# A nanobody against a DUF2344 domain-containing protein

The target, from an Omnitrophica bacterium: MQKLIVRYSKTGLMIYISQLDLLRVFQRALRRAQLPFVLTKGFNPHPKISFKRALKLGVESYDEEATFYLETPMEPELFRQKIQAQLPEGIKILSVKSEFL

The starting nanobody: QVQLQESGGGLVQAGGSLRLSCAASGNLASILVVGWYRQAPGKEREFVAAILNSGRTHYADSVKGRFTISRDNAKNTVYLQMNSLKPEDTAVYYCASSETPYWGQGTQVTVSS

Computed backbone of the complex, before any changes:
């Protein structure tokens, strides 16, 4: 299992989405990019994602952070490129760091 | 890719009403957020209103209580109902979405005193 620490910006119309909307944006992007994401447990498994902070509505931000979990290790820049291609306008991946523990 | 087209602008007297349309070329229901912006001559483009696919809405303080954003998924159209119009509402109005990376030509709204 690989942890990817992802920093991203949230701008434009994306400043008005809820925390749940943002989670779903990332989960859809992972599925559409066919990335080897870790699933949550339960009847309705979803791609596992953790957020560092609660989302502030109506505010542009350039220092957001989320953690993504992959079953199979991936090069961070390849992850950035593949997920960015599936993200809407106003969400930009700024950096990706791999953590193996 | 979904495209958006603005229409419904015109000349109206202060205190009047106007309804703008933002027609989507594809499935509007799949678009997470659609918004209206406006730009007066010599000023920066500013946010007016947004509507999410959930129906949740957001407004700039300057238009709250006067403007209403709505969506009709059957017609693939987002509307901006503008009531109690003021001369400072004069601008070119643009619609945009989370799925469109560009600005169209917009629709001119002119409010005379």
């Amino acid at each position: 299992m690989q942890k990817l620490i992802v920093r991203y910006s949230k701008t434009g119309l994306m400043i008005y989405i809820s925390q749940l909307d943002l989670l779903r944006v990332f989960q859809r992007a992972l599925r559409r990019a066919q990335l080897p994401f870790v699933l949550t447990k339960g009847f309705n498994p979803h791609p596992k994602i953790s957020f560092k902070r609660a989302l502030k509505l109506g505010v542009e931000s350039y220092d957001e952070e989320a953690t993504f979990y992959l079953e199979t290790p991936m090069e961070p820049e390849l992850f950035r490129q593949k997920i960015q291609a599936q993200l809407p306008e106003g969400i930009k991946i700024l950096s990706v760091k791999s953590e193996f523990l | 890719q979904v495209q958006l087209q603005e229409s419904g602008g015109g000349l109206v007297q202060a205190g009047g009403s106007l309804r703008l349309s933002c027609a989507a070329s594809g499935n509007l229901a799949s678009i997470l957020v659609v918004g209206w912006y406006r730009q007066a001559p010599g000023k920066e483009r500013e946010f007016v209103a947004a509507i999410l696919n959930s129906g949740r809405t957001h407004y700039a303080d300057s238009v709250k209580g006067r403007f209403t954003i709505s969506r009709d998924n059957a017609k693939n159209t987002v509307y901006l109902q503008m009531n109690s119009l003021k001369p400072e509402d004069t601008a070119v109005y643009y619609c945009a979405s989370s799925e469109t990376p560009y600005w169209g030509q917009g629709t001119q709204v002119t409010v005379s005193s």

## The site

The target's site comprised a largely hydrophobic patch (Leu13, Met14, Tyr16, Ile17, Leu57), a helix bearing Asp21, Arg24, Arg28 and Arg32, and a rim from Gln84 to Glu89. Numbering is sequential along each chain, not by antibody convention, and all mutations were in the nanobody. Structures and binding effects were computed and have not been tested experimentally. Each mutant was compared with the parent sequence, the best design up to that point.

## CDR3 and the hydrophobic patch

The first mutant had glutamine in place of Val33, proline in place of Ser98 and phenylalanine in place of Thr100. Val33 had packed on target Leu13, while Ser98 hydrogen-bonded to target Glu89, backbone to backbone, and Thr100 grazed it. Predicted binding came out far weaker, with no reliable pose. Glutamine may have been too polar for the patch, and proline cannot donate a backbone hydrogen bond.

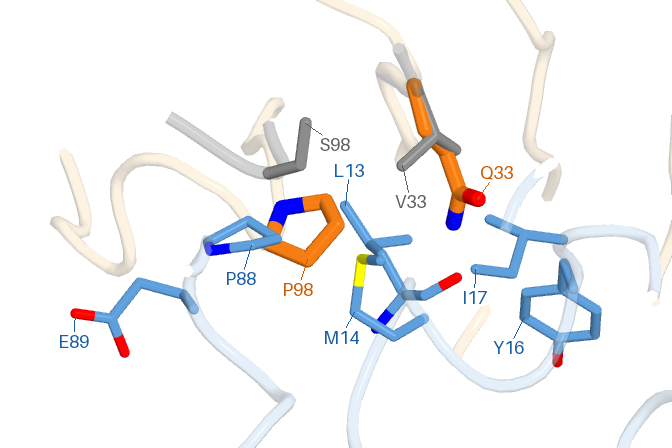
Mutations to Pro98 and Gln33 overlaid on the parent's pose near target Leu13 and Glu89, with old side chains gray, new ones orange and target residues blue. Only one of the repeated predictions is pictured each time, with dashes for its possible hydrogen bonds; the text goes by what most predictions agree on, which may be fewer bonds.

Next came isoleucine in place of Val33, phenylalanine in place of His58 and arginine in place of Pro101. These had rested on target Leu13, on Tyr16 and Leu57, and on Glu89, respectively. If tested, this mutant should come out ahead, and it became the parent sequence. Ile33 reached target Tyr16 as well as Leu13, Phe58 kept histidine's partners, and Arg101 found no steady contact. Better hydrophobic coverage plausibly outweighed the loss of Ser98's hydrogen bond.

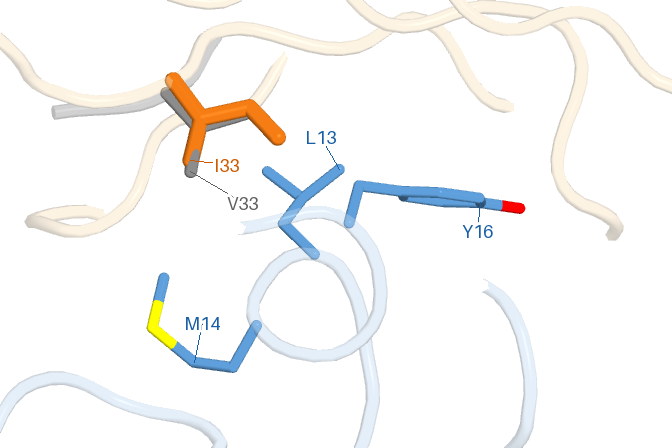
Isoleucine in place of Val33, beside target Leu13, Met14 and Tyr16.

Serine in place of Ala29, which had no steady contact, accompanied aspartate in place of Ser98, which now only brushed the target. Checked in silico, the pair looked like an upgrade and was carried forward. Ser29 stayed free, but Asp98 formed a salt bridge and a backbone hydrogen bond with target Arg28, and the binder's Glu99 paired with target Arg32. Charge complementarity was the likely gain.

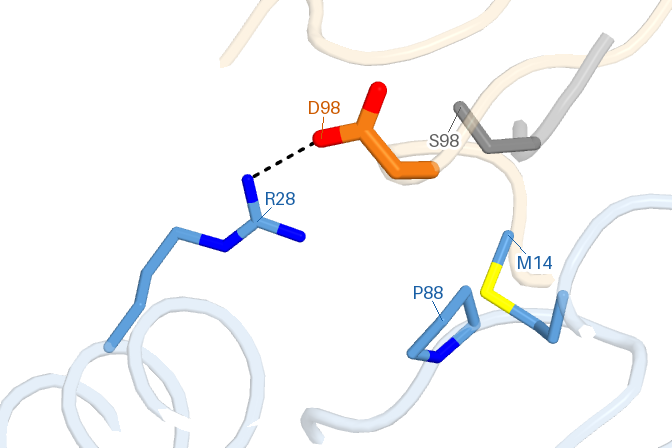
Aspartate in place of Ser98, with target Met14, Arg28 and Pro88.

## The charged helix and its neighbors

One mutant carried threonine in place of Ile33, valine in place of Glu99 and glutamine in place of Arg101. In the new parent, Ile33 packed on target Leu13 and Ile17, Glu99 bridged target Arg28 and Arg32, and Arg101 lay along the rim, bonding to Ala85's backbone. Computed binding was far weaker, and no convincing pose emerged. Any of these contacts could have mattered.

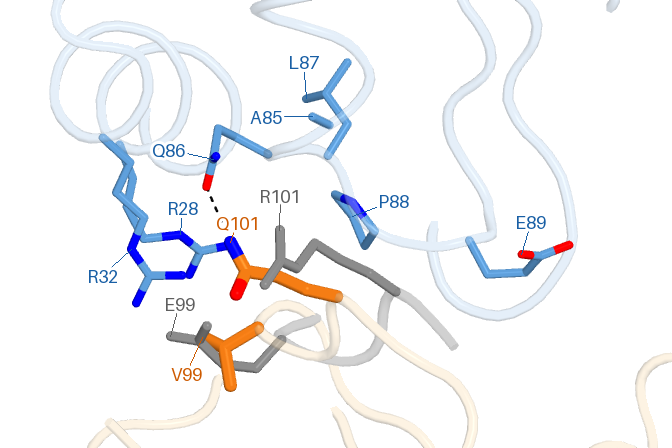
Mutations to Gln101 and Val99, with target Arg28, Arg32 and Ala85 through Glu89.

Another had isoleucine in place of Ser97, aspartate in place of Glu99 and glutamate in place of Thr100. Ser97 had skimmed the patch, Glu99 held the arginines, and Thr100 bonded to target Glu89's backbone. It was expected to fall far behind the parent. Asp99 lay against target Pro88 and Glu89, and Glu100 against Gly12 and Leu13. Position 99 lost its salt bridges, suggesting that charge alone was insufficient.

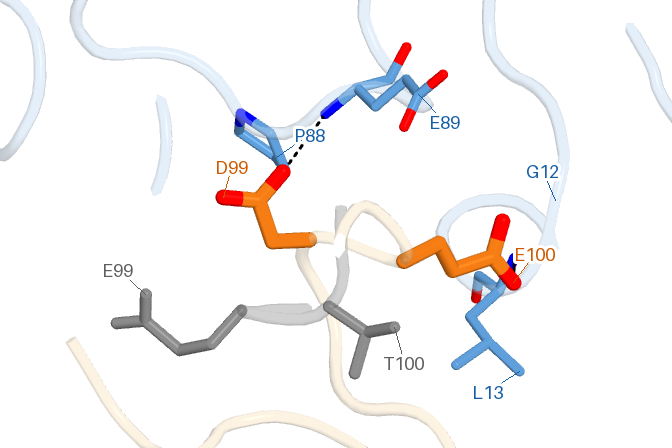
Mutations to Asp99 and Glu100 near target Leu13 and Glu89, with the parent overlaid on the new pose.

Isoleucine in place of Leu32, alanine in place of Asp98 and asparagine in place of Arg101 altered contacts with target Asp21, Arg28 and the rim, respectively. In silico, this looked like a large downgrade. Ile32 added target Ile17, Ala98 settled on Met14 and Pro88, and Asn101 merely grazed Glu89. The new packing apparently could not replace the lost polar contacts.

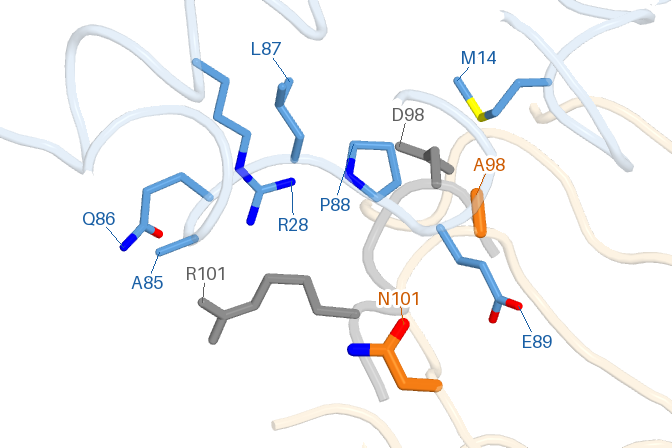
Mutations to Ala98 and Asn101, with target Met14, Arg28 and the rim.

Tyrosine in place of Leu32, leucine in place of Glu99 and methionine in place of Thr100 changed the partners of target Asp21, both arginines and Glu89. Modeled binding came out far weaker. Tyr32 spread across target Asp21, Arg24 and Val25, Leu99 leaned on Arg28, and Met100 met Gln86. Leucine could touch arginine but not balance its charge, a probable cost.

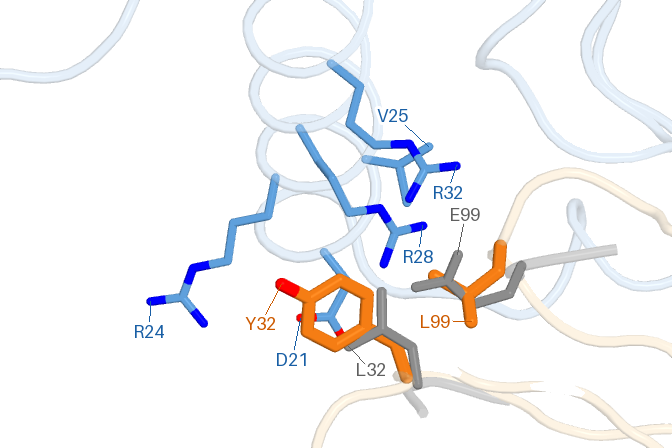
Mutations to Tyr32 and Leu99, facing the target helix from Asp21 to Arg32.

Valine in place of Ile33, histidine in place of Phe58 and serine in place of Asp98 restored starting residues at positions touching the patch and target Arg28. This mutant was predicted to trail the parent by far. Val33 kept only target Leu13, His58 kept Tyr16 and Leu57, and Ser98 lost Arg28. A new salt bridge from Arg101 to target Glu89 evidently did not compensate.

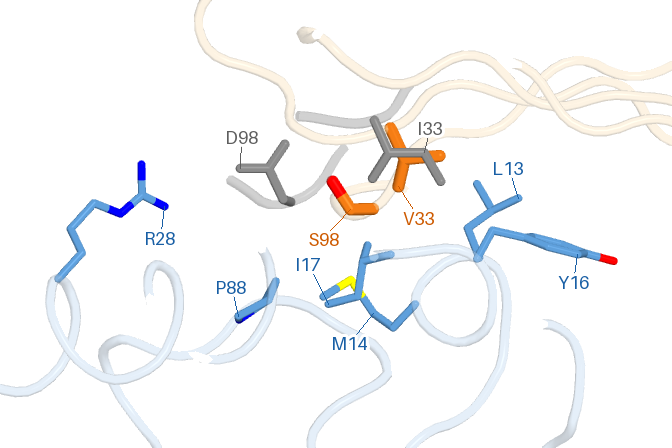
Mutations to Val33 and Ser98, with target Leu13, Ile17 and Arg28.

Serine in place of Ile33, serine in place of Gly35 and proline in place of Glu99 followed. The first two had lain on or near target Leu13, the third against the arginines. Computationally, this was a large downgrade without a dependable pose, perhaps because hydrophobic bulk and charge disappeared together.

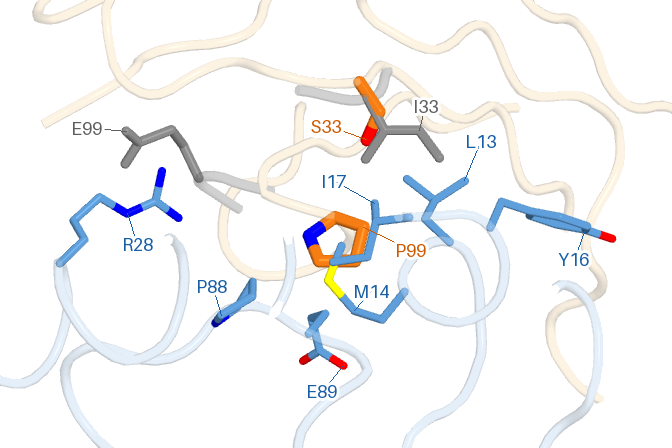
Mutations to Pro99 and Ser33 overlaid on the parent's pose, near target Leu13 and Arg28.

Proline in place of Leu52 and glutamine in place of Arg56, both lightly touching the patch, accompanied arginine in place of Asp98, the partner of target Arg28. Predicted binding was far weaker. The pose shifted, and Arg98 paired with target Glu89, possibly repelled by Arg28. The binder's Tyr37 lost its hydrogen bond to target Leu13's backbone.

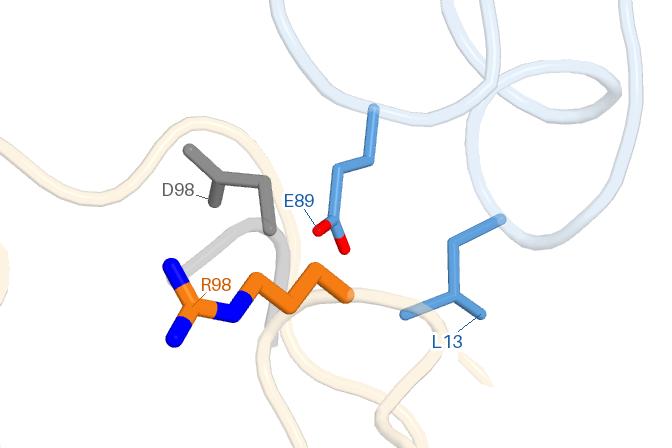
Arginine in place of Asp98 near target Leu13 and Glu89, with the parent overlaid on the new pose.

Isoleucine in place of Ser97, threonine in place of Asp98 and serine in place of Glu99 changed a glancing patch contact and both arginine partners. If tested, this mutant should finish far behind. Ile97 held no steady contact, Thr98 packed on target Met14, and Ser99 brushed Pro88. Neutral hydroxyls seemed poor substitutes for carboxylates.

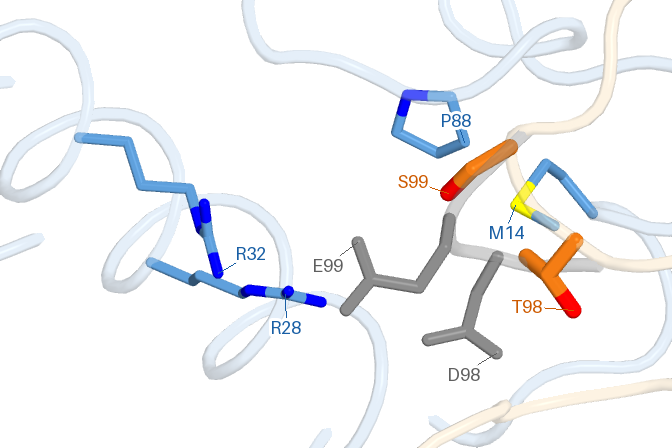
Mutations to Thr98 and Ser99, with target Met14, Arg28, Arg32 and Pro88.

## CDR2 and the rim

Phenylalanine in place of Leu52, arginine in place of Ala96 and tyrosine in place of Arg101 altered two light patch contacts and the bond to target Ala85. The model indicated a large downgrade and gave no trustworthy pose. Crowding was possible, but no contacts were available to confirm it.

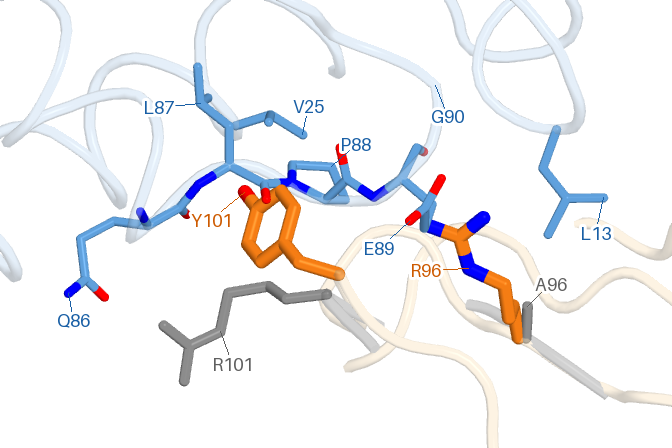
Mutations to Tyr101 and Arg96 overlaid on the parent's pose, near target Leu13, Val25 and the rim.

Phenylalanine in place of Leu52 recurred, with tyrosine in place of Phe58, which covered target Tyr16 and Leu57, and lysine in place of the rim-binding Arg101. Computed binding came out far weaker, again without a settled pose. The shared Phe52 was a suspect, though never isolated.

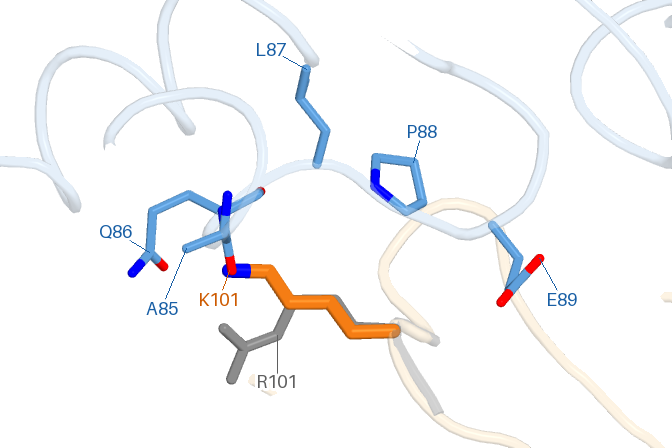
Lysine in place of Arg101, overlaid on the parent's pose beside target Ala85 through Glu89.

Aspartate in place of Asn53, which had no steady partner, joined asparagine in place of Thr100, whose backbone bonded to target Glu89. This mutant was expected to come out behind, though less drastically. Asp53 remained unpaired, and Asn100 only skimmed the rim. The lost hydrogen bond may have contributed.

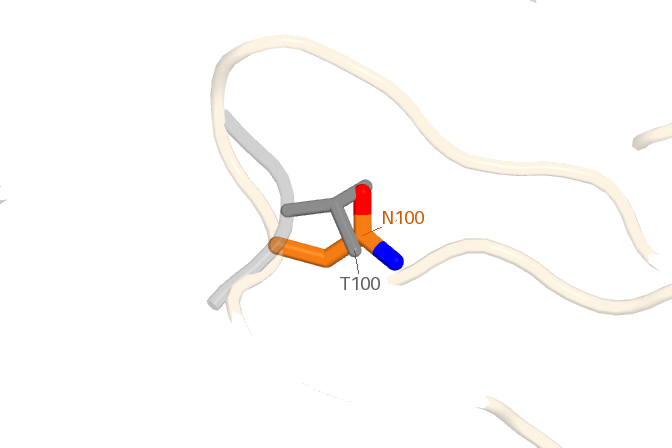
Asparagine in place of Thr100, with no target residue close enough to be drawn.

Aspartate in place of Asn53 returned, with tryptophan in place of Val34 and glutamine in place of Leu52, which had grazed target Leu13 and target Tyr16 and Ile17, respectively. In silico this looked like an upgrade, and it became the parent sequence. Gln52 bonded to target Tyr16's backbone and packed on Ser18. Asp53 now bridged target Arg24, despite the like charge of nearby Asp21. Trp34 still made little contact, and Thr100's hydrogen bond vanished here too. Asp53's benefit, if any, seemed to depend on the accompanying mutations.

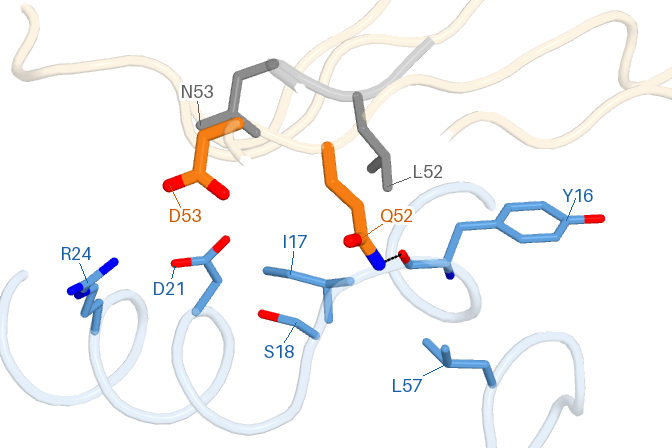
Mutations to Gln52 and Asp53, with target Tyr16, Ser18, Asp21 and Arg24.

Leucine in place of Phe58, leucine in place of Ser97 and methionine in place of Asp98 changed residues that covered target Tyr16 and Leu57, skimmed Leu13 and paired with Arg28, respectively. Predicted binding came out far weaker, with no reliable pose. Losing the aromatic ring or the acid could have been responsible.

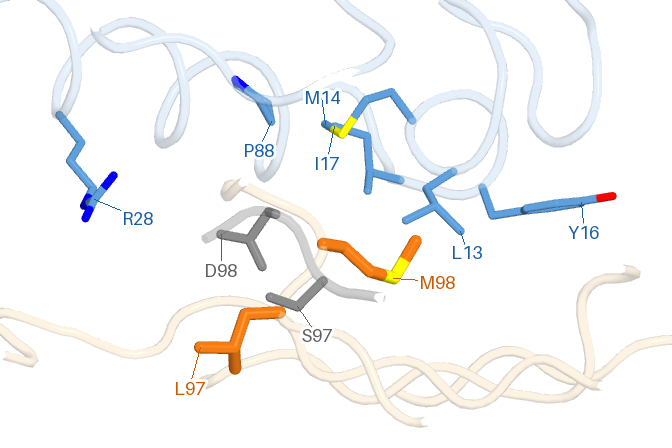
Mutations to Met98 and Leu97, with target Leu13, Met14 and Arg28.

Histidine in place of Phe58 came with asparagine in place of the now unengaged Thr100 and glycine in place of Arg101, which had bonded to the backbone of target Ala85 and Leu87. If tested, this mutant should land far behind. His58 kept target Tyr16 but lost Leu57, Asn100 and Gly101 only brushed the rim, and Asp53 parted from target Arg24. Several anchors apparently loosened together.

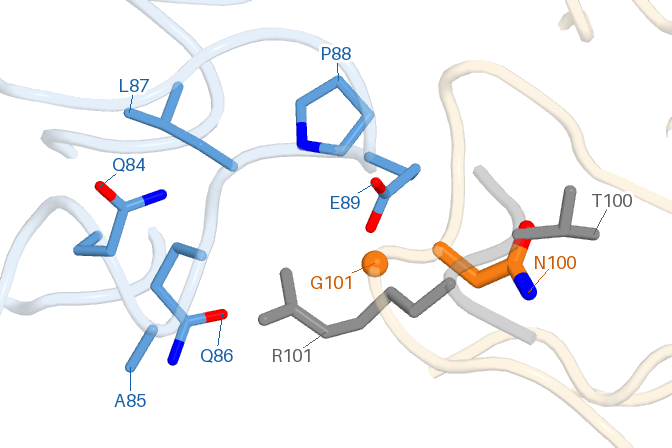
Mutations to Gly101 and Asn100, beside target Gln84 through Glu89.

## The whole interface

The best design, predicted to bind far better than the start and with a confidently modeled interface, was: QVQLQESGGGLVQAGGSLRLSCAASGNLSSILIWGWYRQAPGKEREFVAAIQDSGRTFYADSVKGRFTISRDNAKNTVYLQMNSLKPEDTAVYYCASDETRYWGQGTQVTVSS

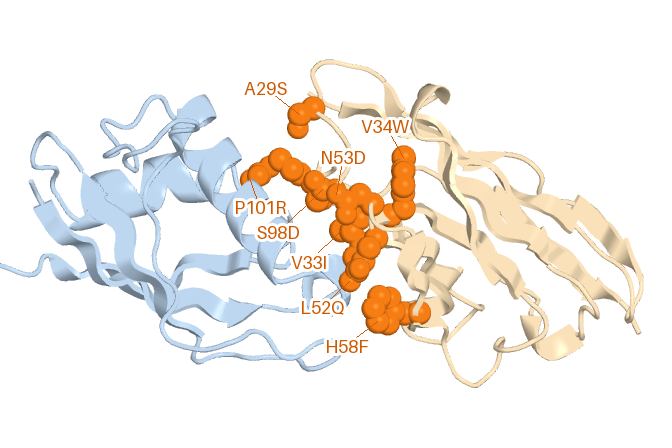
The final complex, with the target pale blue, the binder pale orange and side chains differing from the start as orange spheres.

Because mutations came in groups, no single one earned separate credit. Overall, the predictions favored hydrophobic and aromatic cover for the target's Leu13, Tyr16, Ile17 and Leu57, supplied by Ile33, Phe58 and the framework's Tyr37 and Phe47. They favored acids facing the target's arginines: Asp98 and Glu99 for Arg28 and Arg32, and more tentatively Asp53 for Arg24. Long hydrogen-bonding side chains suited exposed target backbone, with Gln52 at Tyr16 and Arg101 at Ala85 and Leu87.

The combinations to avoid, by these predictions, put polar residues at binder position 33, removed the acid at 98, shortened or neutralized Glu99, or replaced Phe58 or Arg101. Extra packing elsewhere never made up for a lost salt bridge to the target's arginines.